# Fitting a Helical Minibinder to FliW

A phenylalanine on one strand of the flagellar assembly factor FliW anchors this site, with several leucines and isoleucines of an 89-residue minibinder gathered around it. All structures and binding effects described here are computed, not measured.

Target sequence: MALAHAIDPVADAPVTTTVLFPAGLVGFPRWRRFQVVEDPETPEFALLQCLDEPSVSLLVAAVEPLVPSYLDHLGPGDQAALAALGVGARPDIDLYCTLTVHESSEVTANLAGPLVIDREAGCGTQVVLTDSTWPVRYPLGTVTE

Starting binder: MSIEDLSISEIIKIGFKLFLRYHLFNPDNEITEETFDKAIEKYKNLFNLTVELLEKAIKEAEEKLKKTGNPKYKKMIEVLKEALKEAKQ

The binder's opening loop and first helix cover that residue, FliW's Phe45, while its second helix touches FliW's Ser55. Each round applies swaps to the working design, the best so far, and only predicted improvements are carried forward.

## The two helices

Round 1 makes F19Y/L49K. Phe19, in helix 1, grazes FliW's Leu47 and Ser57; Leu49, in helix 2, has no lasting contact. As modeled, the pair appears to impair binding severely. No reliable bound arrangement emerges, so contacts cannot explain why.

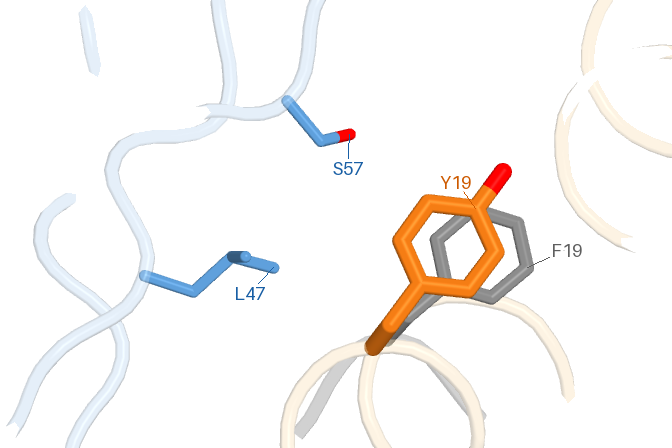
F19Y beside target Leu47 and Ser57, with the old side chain gray, the new orange and target residues blue. In every panel, a dashed line is a polar contact in that particular model; the text counts only contacts that most of the models share.

Round 2 makes K17R/F25A/K56S. Of the old residues, only Phe25 holds the target, at Ala13 and Pro14. With these swaps applied, binding is predicted to go up, and all are kept. The binder shifts, Ala25 still touches FliW's Ala13, and Arg17 forms a salt bridge with FliW's Asp39. That charge pair may help, though its effect is not isolated.

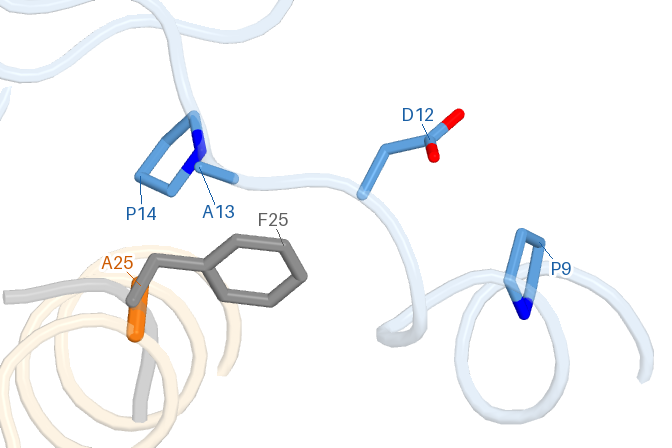
F25A beside target Ala13 and Pro14.

Round 3 makes I11F/F47M. Ile11 rests on FliW's Phe45, and Phe47 on its Val143 and Thr144. The pair is predicted to be highly detrimental, and the binder cannot be placed with confidence. One possibility is that a ring at position 11 crowds a snug contact.

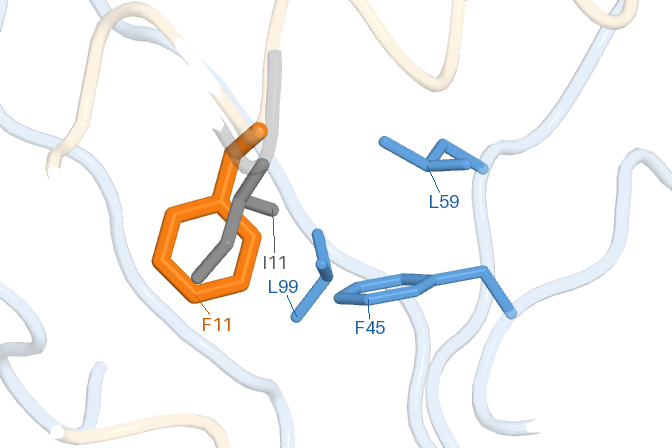
I11F beside target Phe45, Leu59 and Leu99.

Round 4, F47Y/L53R, adds a hydroxyl to the same Phe47 and replaces Leu53, which lacks a steady partner. Predicted binding goes down sharply, again without a dependable complex. Greater polarity might disturb the binder's own packing.

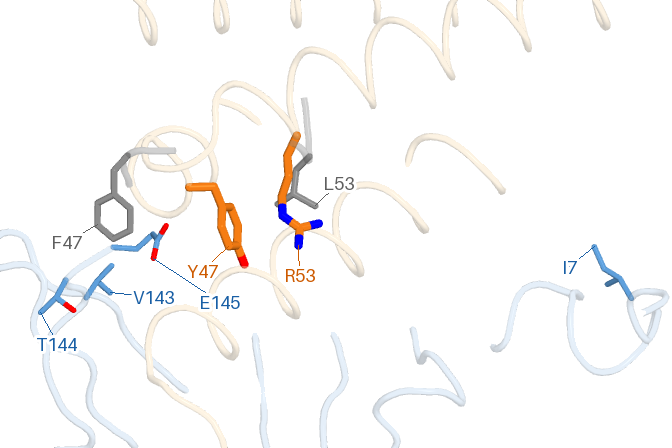
F47Y/L53R with target Ile7, Val143 and Thr144.

Round 5 makes R21Q/L53A. Besides replacing Leu53, it removes an arginine that hydrogen-bonds to the backbone of FliW's Asp12, lies against its Pro14 and pairs with its Asp39. The swaps make for a much worse predicted binder. Gln21 keeps only the proline contact, and Ala53 finds none. Losing the charge and hydrogen bond plausibly hurts, although the alanine may contribute.

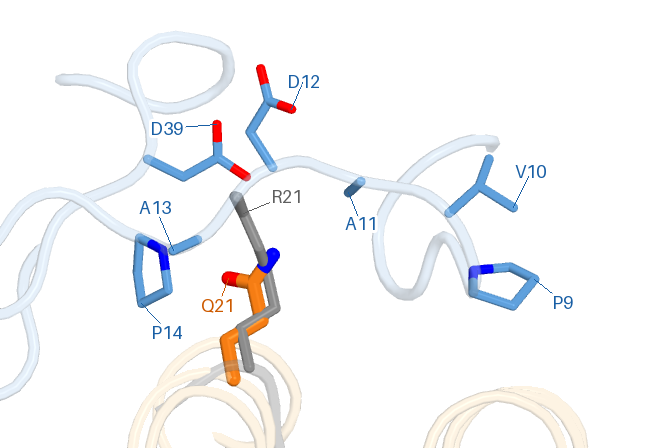
R21Q beside target Asp12, Pro14 and Asp39.

## The start of helix 1

Round 6 makes E4K/I8P. Glu4, in the opening loop, has no regular contact, while Ile8 meets FliW's Val107 and Leu140 through Val143. The mutant is expected to bind more avidly and becomes the working design. Lys4 brushes FliW's Pro65 and Pro68, Pro8 keeps every partner except Leu140, and Arg17 gains a salt bridge to FliW's Glu41. Proline is often comfortable in a helix's first turn and may steady this one.

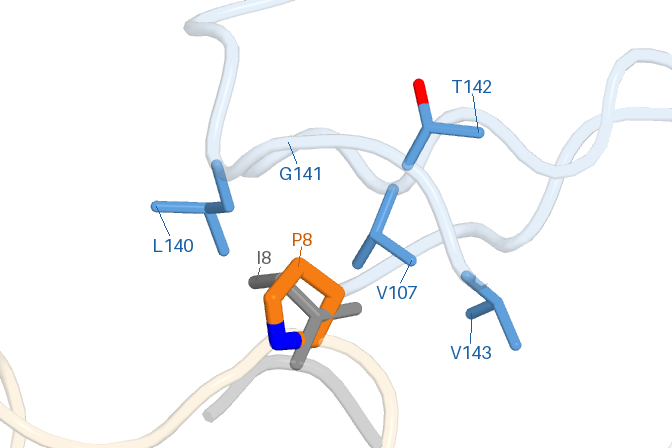
I8P beside target Val107 and Leu140 through Val143.

## Around FliW's Asp39 and N-terminal loop

Round 7, R21K/A39Q, changes Arg21, which links FliW's Asp12, Pro14 and Asp39, and the unengaged Ala39 in helix 2. In the model the pair appears to enhance binding, and both swaps stay. Lys21 retains the salt bridge and lies against FliW's Val10 and Pro14. Gln39 hydrogen-bonds to the backbone of FliW's Pro54 and touches its Ser55. The gain may come from preserving the charge while fastening helix 2.

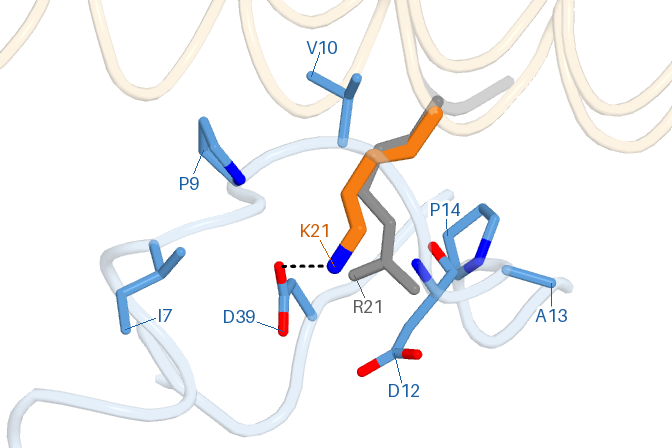
R21K beside target Val10, Pro14 and Asp39.

Round 8 makes R17V/K64F. Arg17 now bonds to the backbone of FliW's Pro9 and pairs with its Asp39 and Glu41; Lys64 has no steady contact. If these swaps are applied, binding is expected to go down. Val17 meets FliW's Ala6 and Ile7, and Phe64 its Val10, which binder residues 20, 21 and 24 release. The new nonpolar contacts apparently do not repay what is lost.

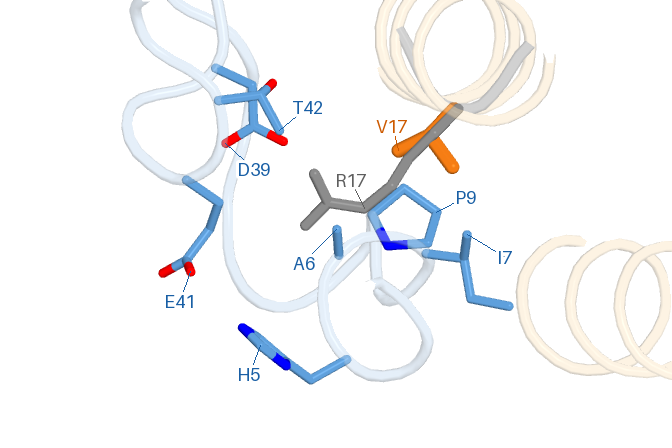
R17V with target Ala6, Ile7, Asp39 and Glu41.

Round 9, I12L/R17Y, replaces the same arginine along with Ile12, which sits on FliW's Val101 and Val107. The prediction is roughly neutral, so the working design stands. Leu12 adds FliW's Val143, while Tyr17 touches its Ile7 and Thr42 and hydrogen-bonds to its Asp39. These contacts may offset the missing salt bridges.

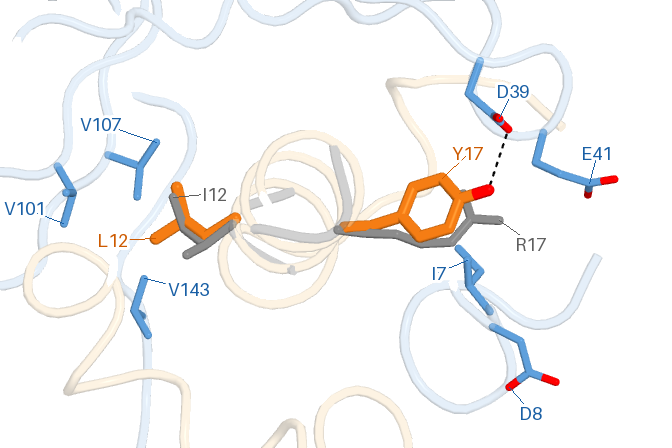
I12L/R17Y with target Ile7, Asp39, Val101 and Val107.

Round 10 makes L53I/E60D in helix 2. Leu53 now touches FliW's Pro9, and Glu60 its Ala11, close to the like charge of its Asp8. Computed binding stays about where it was, and neither swap is kept. Both new residues lose contact, suggesting that these interactions matter little or that reduced repulsion balances their loss.

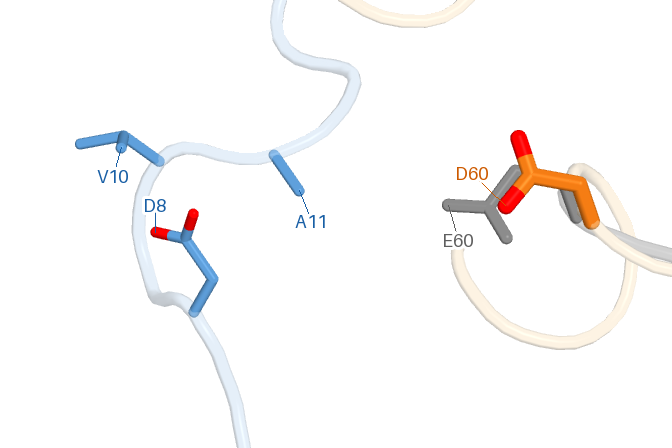
E60D with target Asp8, Val10 and Ala11.

Round 11 makes A25W/L49E. Ala25, ending helix 1, touches FliW's Ala13, and Leu49 skims the target's C-terminal tail. The pair makes for a better predicted binder and is adopted. Trp25 spreads over FliW's Ala11 through Pro14 and hydrogen-bonds to the backbone of its Val10 and Asp12; Glu49 has no stable contact. An indole offers a broad face and a hydrogen-bond donor, which probably suits this loop, though Glu49 could also contribute.

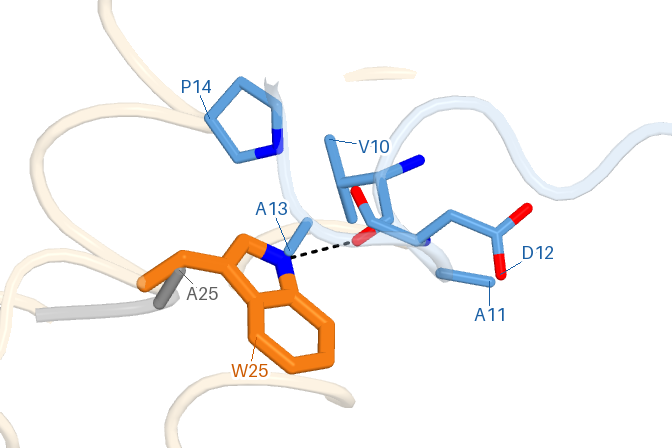
A25W beside target Val10 through Pro14.

## Across FliW's strands

Round 12 makes K21H/Y22R. Lys21 links FliW's loop to its Asp39, while Tyr22 hydrogen-bonds to FliW's Gln35 and covers its Val37 and Gln49. The mutant is expected to bind far less avidly. His21 keeps the loop contacts but not the salt bridge, and Arg22 still reaches all three of tyrosine's partners. Histidine is mostly uncharged, so the result, like round 5, suggests a need for charge at position 21. Losing the tyrosine ring may also matter.

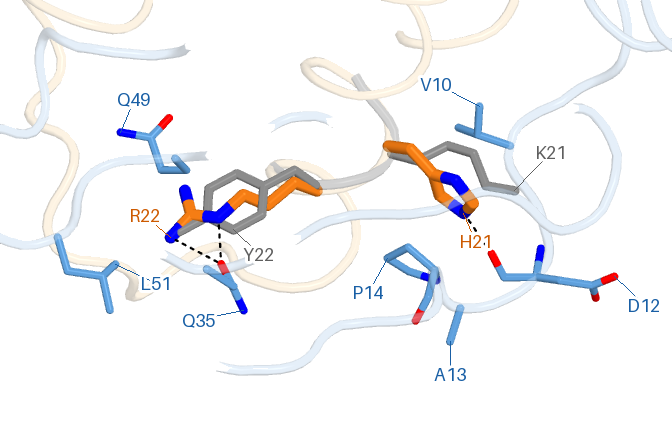
K21H/Y22R with target Asp12, Pro14, Gln35 and Gln49.

Round 13 makes I14M/E60V. Ile14 lies on FliW's Thr42 and Phe45, and Glu60 on its Val10. As modeled, the pair appears to impair binding. Both positions keep those partners, Met14 adding FliW's Leu3 and Val60 its Ala11. However, the binder's Gln39 and Lys42 lose hydrogen bonds to FliW's Ser57, which may outweigh the additions.

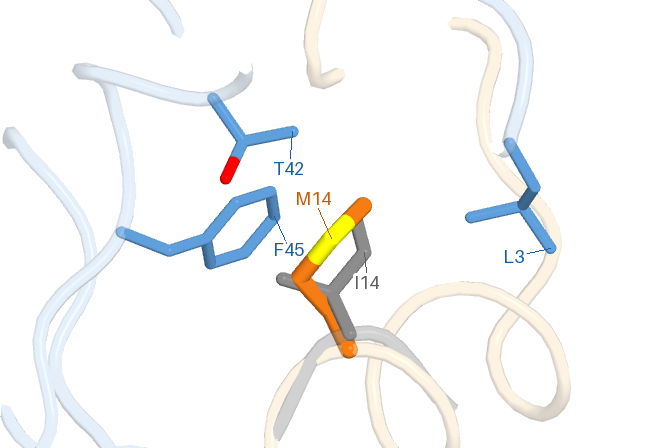
I14M beside target Leu3, Thr42 and Phe45.

Round 14, Y22W/W25Q/S56Q, alters Tyr22 at FliW's Gln35, Trp25 on its N-terminal loop and Ser56 at its Pro9. With these swaps, binding is predicted to fall steeply. Trp22 retains tyrosine's contacts, but neither glutamine holds the target, the binder shifts, and Arg17 and Lys21 lose loop contacts. Release of that loop seems the likeliest cause.

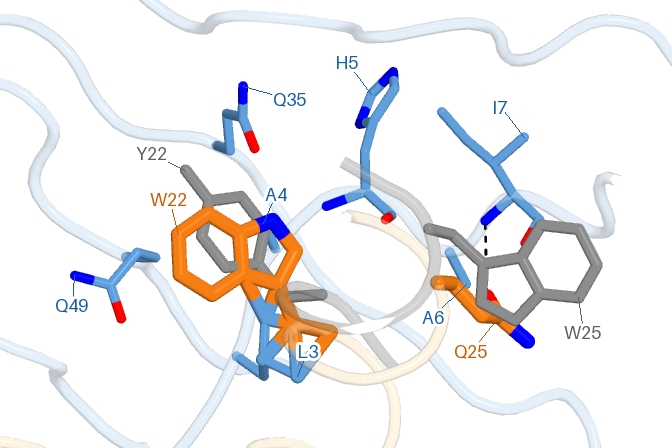
Y22W/W25Q with target Leu3 through Ile7, Gln35 and Gln49.

Round 15 makes L6H/Q39L. Leu6 rests on FliW's Phe45, and Gln39 hydrogen-bonds to its Pro54 backbone and Ser57. The pair is predicted to be strongly detrimental. His6 still meets the phenylalanine, but Leu39 disengages, and the binder's Thr35 and Lys42 lose contacts nearby. Leucine's side chain cannot replace those hydrogen bonds, and polar histidine may suit its patch poorly.

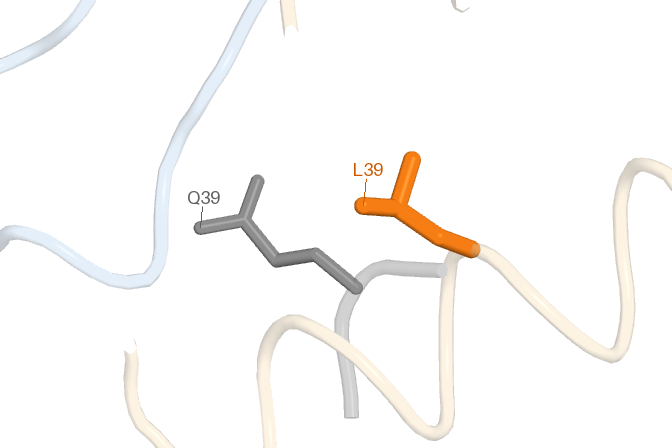
Q39L, with the old binder overlaid on the new pose and no target residue near enough to draw.

Round 16 makes Y22L/N26L. Tyr22 bonds to FliW's Gln35, which Asn26, just beyond helix 1, only grazes. Predicted binding goes down. Leu26 is equally peripheral, while Leu22 keeps FliW's Val37 and Gln49 but loses its Gln35. The missing hydroxyl may contribute, as may lost hydrogen bonds to FliW's Ser57.

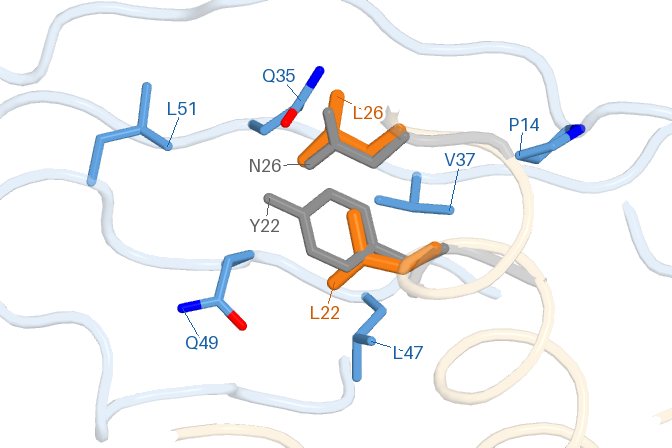
Y22L/N26L with target Gln35, Val37 and Gln49.

## Around FliW's Phe45

Round 17 makes L18F/E60K. Leu18 nestles among FliW's Glu38, Asp39 and Phe45 through Leu47; Glu60 touches its Val10, near its Asp8. The swaps make for a much worse predicted binder. Phe18 adds FliW's Val37 and Thr42, and Lys60 removes the like-charge pairing, yet hydrogen bonds to FliW's Val10 and Ser57 disappear. The larger ring may wedge the helices out of position.

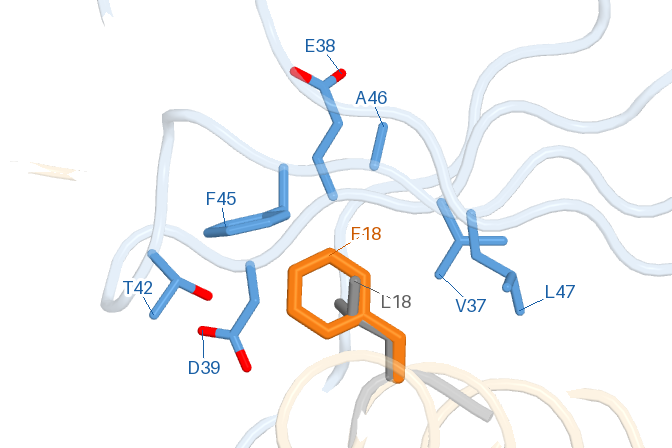
L18F among target Val37, Asp39, Phe45 and Leu47.

Round 18 makes I3P/I31V. Ile3 touches FliW's Phe45, Pro65 and Leu66, and Ile31, in helix 2, its Gln49. The mutant is expected to bind much as the working design does and is not kept. Pro3 adds FliW's Glu44, and Val31 its Pro54. Both retain their partners, suggesting tolerance for smaller nonpolar residues.

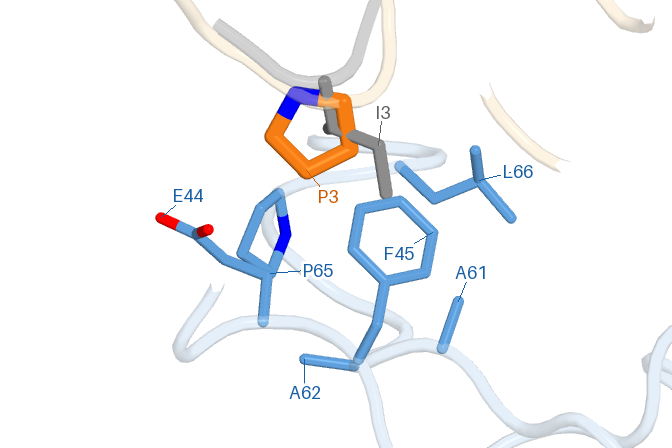
I3P beside target Glu44, Phe45, Pro65 and Leu66.

Round 19, L18E/L46W, replaces Leu18 in its hollow by FliW's Phe45, and Leu46, which brushes FliW's Val143. The modeled pair appears to impair binding greatly. Glu18 bonds to the backbone of FliW's Leu47 but packs less widely, Trp46 reaches FliW's Val101, Ser105 and Val143, and Gln39 exchanges its hydrogen bonds for a link to FliW's Ser55 backbone. Burying an acid near FliW's Asp39 is plausibly costly.

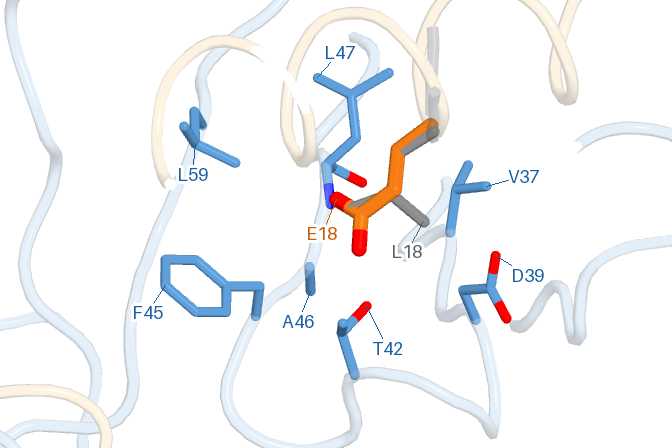
L18E among target Asp39, Phe45, Ala46 and Leu47.

## The whole interface

The best design is the one reached in round 11, carrying E4K/I8P/K17R/R21K/F25W/A39Q/L49E/K56S. It is predicted to bind far better than the starting binder, with a confidently modeled interface.

Final binder: MSIKDLSPSEIIKIGFRLFLKYHLWNPDNEITEETFDKQIEKYKNLFNETVELLESAIKEAEEKLKKTGNPKYKKMIEVLKEALKEAKQ

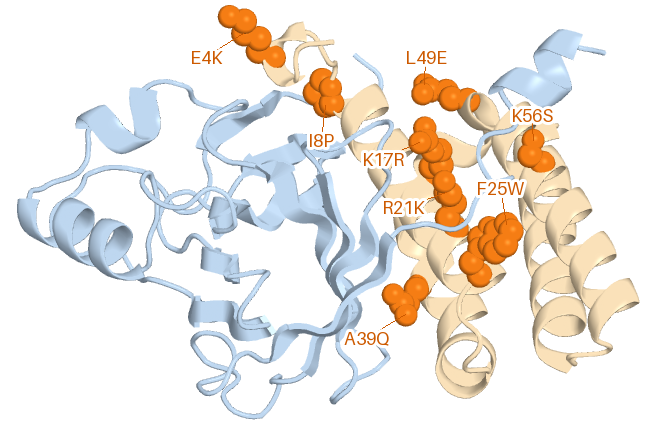
The final complex, with the target pale blue, the binder pale orange and side chains that differ from the start as orange spheres.

The predictions favor aliphatic binder residues around FliW's Phe45: Ile3, Leu6, Ile11, Ile14 and Leu18. Pro8 and Ile12 extend this nonpolar surface to FliW's Val107. Farther along helix 1, they favor a positive charge at position 21 for FliW's Asp39, and a residue at 17 that can pair with or hydrogen-bond to the same acid. Tyr22 suits FliW's Gln35, and Trp25 its N-terminal loop. On helix 2, Gln39 and Lys42 supply hydrogen bonds to the target's Pro54 to Ser57 stretch.

Because the swaps come in groups, individual cautions remain inferences. The predictions argue against aromatic bulk at binder positions 11 and 18, an acid at 18, a neutral residue at 21, and trading the hydrogen bonds of positions 17, 22 and 39 for purely nonpolar side chains.